The target is a bacterial DUF4258 domain-containing protein.

Target sequence: MLSSLLKAKSLIHFDFYQDGDSGKRHIAKHNVTLEEINEFFNDSVFFEKQRQDKSFIAYSRLKSGRCLKVIYRKLSKANYFIITAFDLEDLYMIQLLDKEIQ

Starting minibinder sequence: DEEFFRRNFEQAQALFASSSNFESLMEIFEDIEYELSEEEKNDLREAYRNGEPISQRLEDKLYVLFYDIDDNLSDDIAIILVKALARYLAERQQ

The predicted pose of the binder on its target:
């Protein structure tokens, strides 16, 4: 029952930076989907840090094995604005991520 | 602060994969400038001159543009590049 209550509760919703010329989410240029963002923040363990301008960077490995770096702002406790997201390629960061998440 | 800008600008140049130095960064700024409206450019110039923050929408746009050029930009470099661009635009205005 508690597990199903946690699953049924959509905890974080997302708005996205949209490219001015296409109107598409910018993350689509990096082949990152809404479903991956939703998994990243709602169904994975992620490491985040806040930048000097109050925006955030976060890192996680998805169930697919894909490692993402996400740049975002928190509009509210339950609503994040995704600026951009793409594959995390820094091997040192990936190694640290795997140690911290596991 | 001129010393802070100069040091951070040099750090940003060192992190680009290109063998080009200062000239490559200027080409990047020119490409980004092309993507900005006159109003957006003026906002950057005024923010630099007044020491004030730019709008959140403009800042987000600039992060998108810079990260598209280099996915591996560090957190500090991206912020430094926004400030460097604002100075670049302000100093080119006659």
């Amino acid at each position: 029952m508690l597990s199903s209550l946690l699953k049924a509760k959509s905890l974080i919703h997302f708005d996205f930076y949209q490219d001015g010329d296409s109107g598409k989410r910018h993350i689509a240029k990096h082949n990152v989907t809404l479903e991956e963002i939703n998994e990243f923040f709602n169904d994975s363990v992620f490491f985040e840090k806040q930048r000097q301008d109050k925006s955030f960077i976060a890192y996680s490995r998805l169930k697919s094995g894909r490692c993402l770096k996400v740049i975002y702002r928190k509009l509210s406790k339950a609503n994040y604005f995704i600026i951009t997201a793409f594959d995390l390629e820094d091997l040192y960061m990936i190694q640290l991520l795997d140690k911290e998440i596991q | 602060d001129e010393e802070f800008f100069r040091r951070n600008f040099e750090q940003a140049q060192a992190l680009f994969a290109s063998s080009s130095n200062f000239e490559s960064l200027m080409e990047i700024f020119e490409d980004i400038e092309y993507e900005l409206s006159e109003e957006e450019k003026n906002d950057l110039r005024e923010a630099y001159r007044n020491g004030e923050p730019i709008s959140q929408r403009l800042e987000d746009k600039l992060y998108v543009l810079f990260y598209d050029i280099d996915d591996n930009l560090s957190d500090d470099i991206a912020i430094i590049l926004v400030k460097a661009l604002a100075r670049y635009l302000a100093e080119r205005q006659q």

All structures and binding effects here are computed rather than measured, and may be mistaken.

## Mutant 1: D60Q

D60Q is predicted to weaken binding greatly relative to the starting binder, which serves as the template until a mutant beats it. In binder helix 4, D60 rests against target Y17 and I83 and forms a salt bridge with target R73. Glutamine is neutral and longer, and either difference could matter, but the mutant cannot be placed reliably.

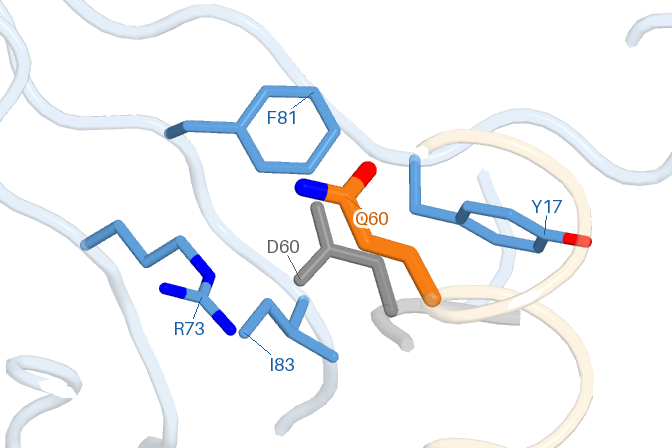
D60Q with target Y17, R73, F81 and I83, showing the old side chain in gray, the new in orange and target residues in blue. Here and below, any dashes link polar atoms that lie close in one sampled model; the discussion ignores those that don't recur across predictions.

## Mutant 2: D60E

D60E comes out behind in the prediction. Glutamate keeps the aspartate's contacts and also reaches target F81, while binder D75 gains a salt bridge to target K69. These contacts do not explain the loss, though the longer side chain may fit less comfortably.

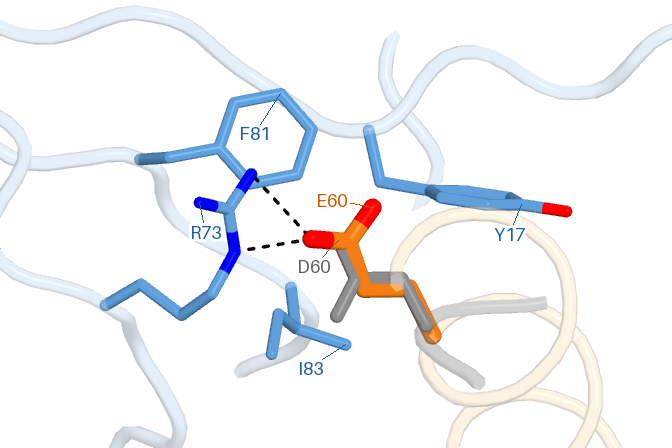
D60E beside target Y17, R73, F81 and I83.

## Mutant 3: D75E

With D75E, predicted binding is much weaker. D75, in binder helix 5, lies against target K49, R51 and I57, pairing its charge with K49. The mutant keeps that charge yet yields no dependable complex, which suggests that side-chain length matters here.

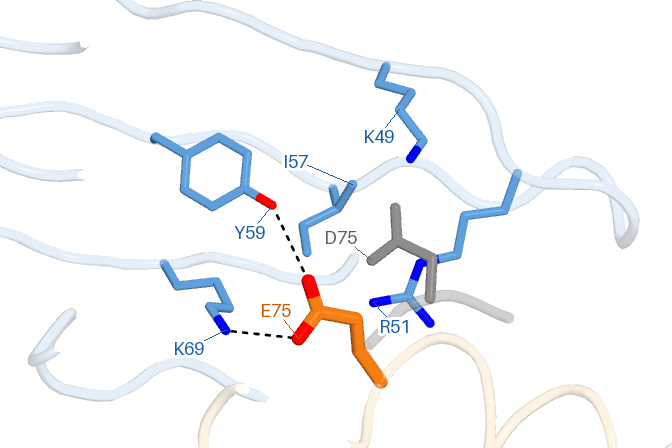
D75E among target K49, R51, I57, Y59 and K69.

## Mutant 4: Y67H and L73M

Together, Y67H and L73M make a far poorer predicted binder. The template's Y67, in helix 4, hydrogen bonds to target R51 and covers target I71, T84 and F86, while its loop residue L73 makes a backbone hydrogen bond to target K69. Histidine may be too small for the tyrosine's patch, but the new arrangement is uncertain and the two effects cannot be separated.

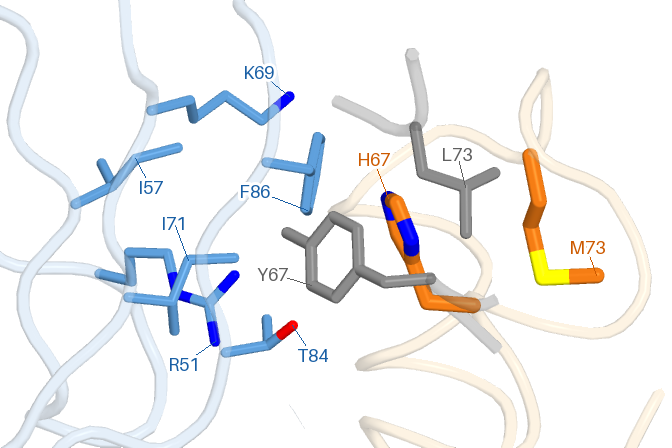
Y67H and L73M with target R51, I57, K69, I71, T84 and F86.

## Mutant 5: D68N and L73A

The pair D68N and L73A is computed to be highly unfavorable. Binder D68, in helix 4, hydrogen bonds to target H26 and H30, and a neutral amide may partner them less well. Alanine could in principle keep the backbone bond from binder L73 to target K69, but might alter the loop. No reliable structure emerges, and either mutation could be responsible.

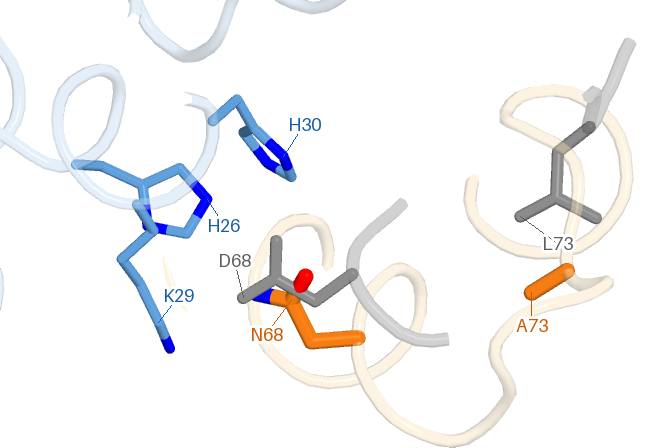
D68N and L73A with target H26, K29 and H30.

## Mutant 6: V64K

V64K falls far behind in the prediction. The binder's valine, in helix 4, nestles among target Y17, H26 and I83. A long, charged lysine probably suits this largely nonpolar site poorly, although its position is unresolved.

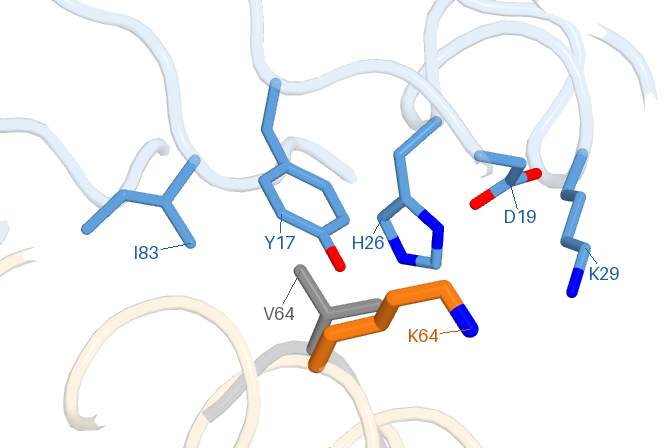
V64K among target Y17, D19, H26, K29 and I83.

## Mutant 7: D68L

Predicted binding is far weaker with D68L. Leucine resembles aspartate in shape, but its side chain cannot hydrogen bond to target H26 and H30. That may be why the mutant finds no convincing place on the target.

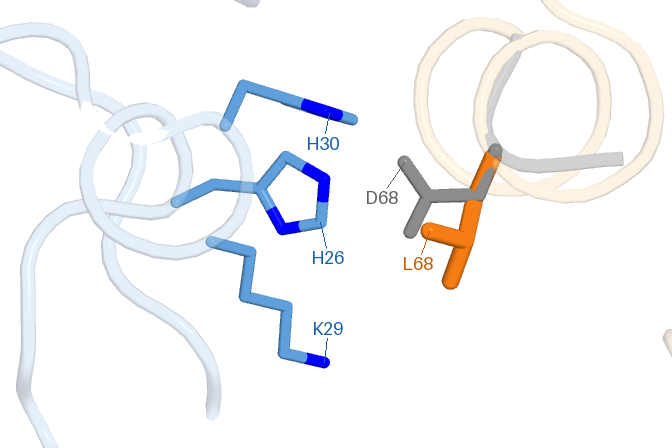
D68L overlaid on the template's pose, with target H26, K29 and H30.

## Mutant 8: V64F and D76E

Combining V64F with D76E is predicted to weaken binding sharply. Phenylalanine may crowd the valine's space between target Y17, H26 and I83, whereas D76, in binder helix 5, only grazes target Q52. V64F is thus the likelier cause, but it is not tested alone and the mutant's placement is unclear.

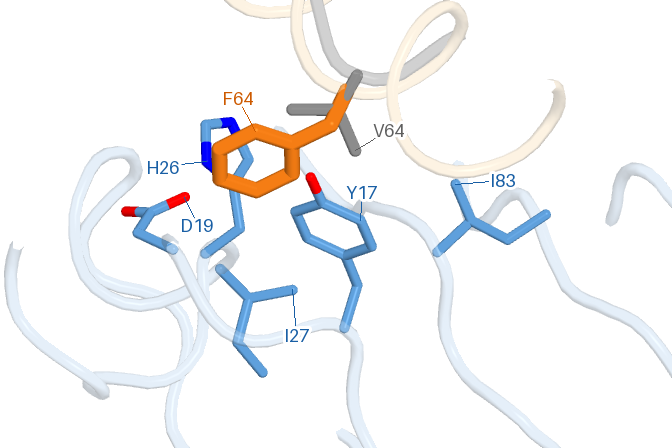
V64F overlaid on the template's pose, with target Y17, D19, H26, I27 and I83.

## Mutant 9: D68H

D68H gives a poorer predicted binder. The hydrogen bonds to target H26 and H30 disappear, and the new histidine makes no lasting contact with the target. Polarity alone seems insufficient to replace the small carboxylate.

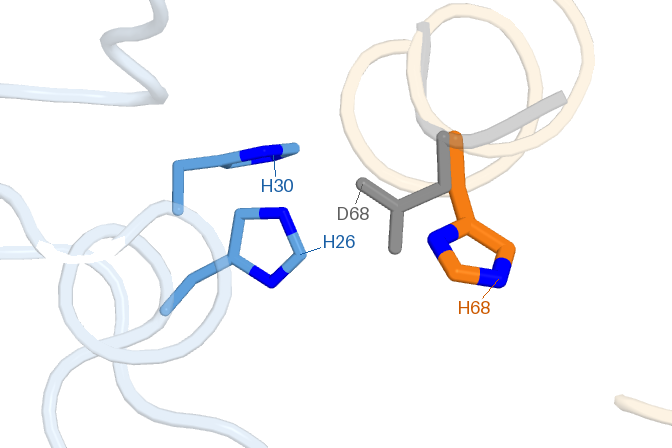
D68H near target H26 and H30.

## Mutant 10: Y67Q and D75Q

Y67Q with D75Q comes out far behind in the prediction. The binder gives up both its aromatic ring against target I71, T84 and F86 and its charge opposite target K49. Either loss could explain why no well-defined complex results.

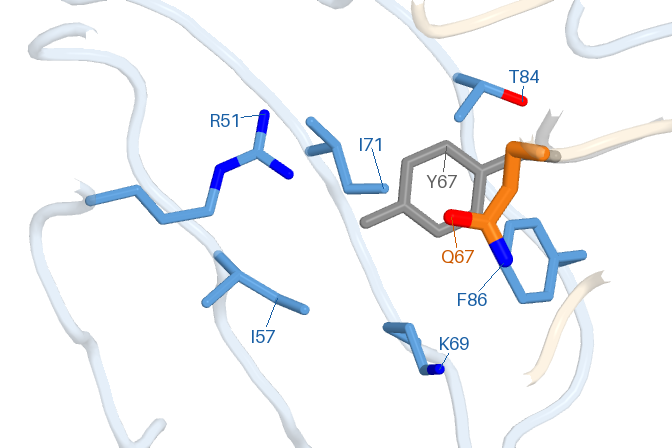
Y67Q with target R51, I57, K69, I71, T84 and F86.

## Mutant 11: Y67L

On its own, Y67L is computed to be strongly unfavorable. Leucine is hydrophobic, but lacks tyrosine's flat ring and a hydroxyl to offer target R51. The mutant has no trustworthy placement, so the need for these features remains an inference.

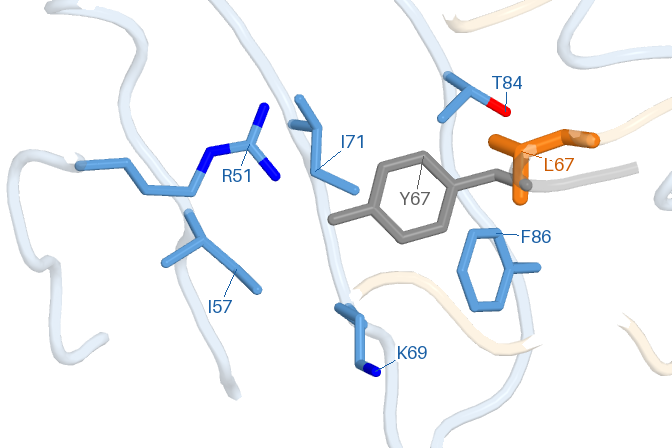
Y67L with target R51, I57, K69, I71, T84 and F86.

## Mutant 12: Q56D and D60N

Q56D and D60N together are predicted to strengthen binding. In binder helix 4, Q56 simply touches target R73, whereas D56 forms a salt bridge with it. Binder N60 trades the old salt bridge for a hydrogen bond to R73, stays against target Y17 and I83, and reaches target F81. Binder E59 also gains a salt bridge to R73.

The arginine now has acidic partners beside a short amide, which plausibly explains the gain, though neither mutation can be credited alone. This mutant becomes the template.

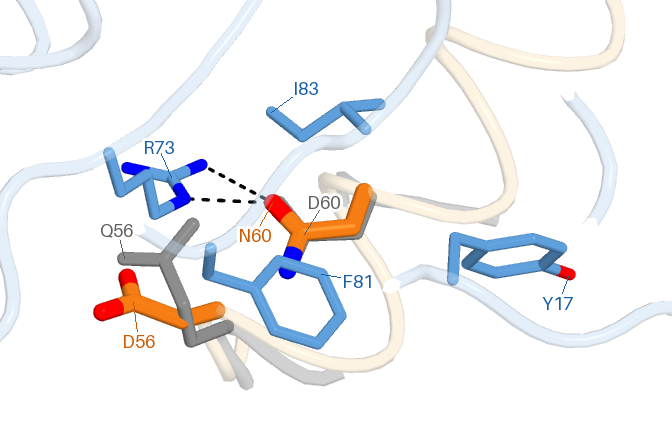
Q56D and D60N with target Y17, R73, F81 and I83.

## Mutant 13: E59D

Against the new template, E59D is a poorer predicted binder. This helix 4 residue keeps its salt bridge to target R73. It no longer rests against target D53 but stays near that negative charge, so shortening it may sacrifice contact without removing the repulsion.

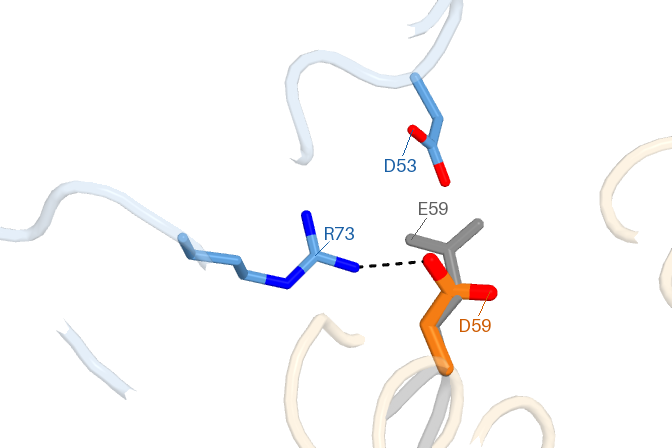
E59D with target D53 and R73.

## Mutant 14: D75A

D75A is predicted to weaken binding severely. In the current template, D75 forms a salt bridge with target K49 and touches target I57. Alanine removes the carboxylate and the complex becomes uncertain, suggesting that this acid is an anchor.

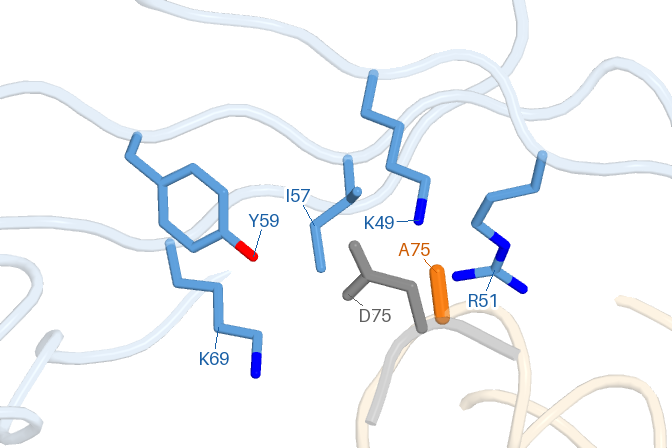
D75A among target K49, R51, I57, Y59 and K69.

## Mutant 15: F4H and D75W

With F4H and D75W, predicted binding is much weaker. F4, in binder helix 1, only brushes target Q52, while tryptophan puts a bulky ring in place of the acid paired with target K49. The earlier mutants at position 75 cast suspicion on D75W, but the structure is unreliable and F4H may contribute.

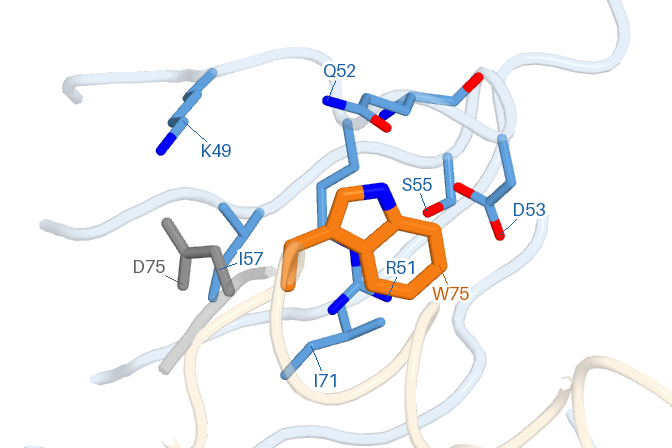
D75W overlaid on the template's pose, with target K49, R51, Q52, D53, S55, I57 and I71.

## Mutant 16: K61A and I79L

K61A plus I79L is computed to be very unfavorable. K61, in binder helix 4, leans on target Y17, and I79, in binder helix 5, meets target R51 and D53. Trimming the lysine or moving the isoleucine's branch could loosen these contacts, but the poorly defined complex does not show which matters.

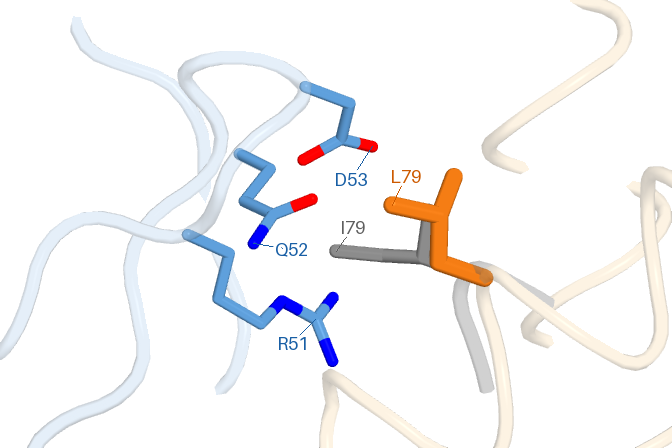
I79L overlaid on the template's pose, with target R51, Q52 and D53.

## Mutant 17: D71P

D71P comes out far ahead in the prediction. This binder loop residue touches target F86 both before and after. Proline may offer that ring a better nonpolar surface and stiffen the loop. It also removes a charge that lies near target E89 in the starting design.

Elsewhere, binder F5 gains contact with target Q52, and binder E39 hydrogen bonds to the backbone of target G20 while approaching the like charge of target D19. Binder E59 no longer rests against target D53. These shifts may share in the effect, and D71P is kept.

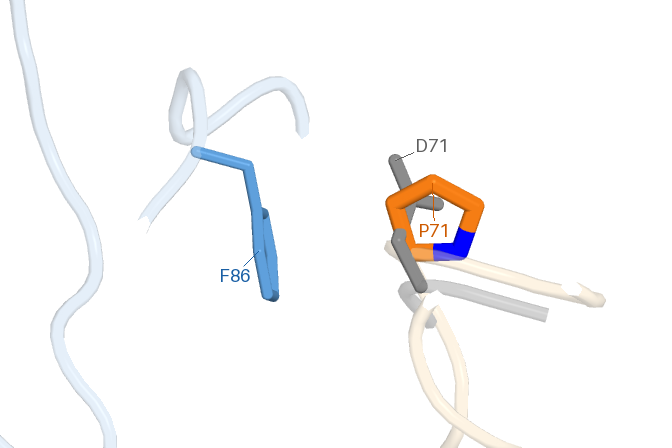
D71P beside target F86.

## What the target wants

The best design overall carries Q56D, D60N and D71P, and its predicted binding is far stronger than the starting binder's, with a confidently modelled interface.

Final sequence: DEEFFRRNFEQAQALFASSSNFESLMEIFEDIEYELSEEEKNDLREAYRNGEPISDRLENKLYVLFYDIDPNLSDDIAIILVKALARYLAERQQ

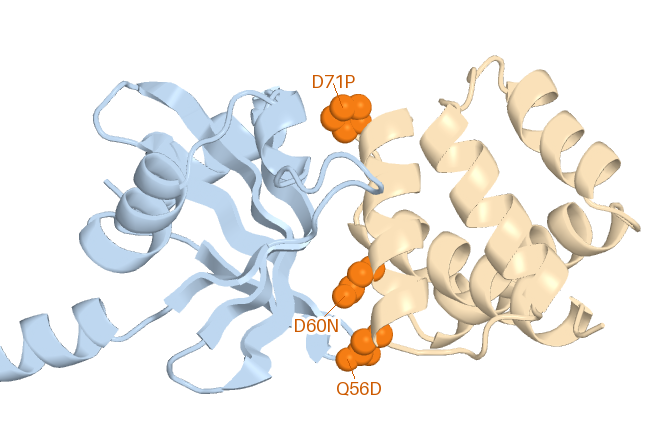
The final complex, with the target in pale blue, the binder in pale orange and the Q56D, D60N and D71P side chains as orange spheres.

The predictions favor an interface carried by binder helix 4, with support from the following loop and helix 5. Around target R73, they prefer the binder acids D56 and E59 beside the short amide N60. The target's nonpolar patches suit a compact valine at binder position 64, a tyrosine at 67 that also bonds to target R51, and a proline at 71 against target F86.

Aspartate is preferred at binder positions 68 and 75. In the final model, the first engages target H26, H30 and K29, and the second pairs with target K69 rather than K49.

The predictions argue against lengthening binder residue 60, shortening 59, placing lysine at 64, or replacing Y67, D68 or D75, even with D75E, which keeps the charge. A large ring at 64 and changes to K61 or I79 also look risky, though that evidence comes only from double mutants.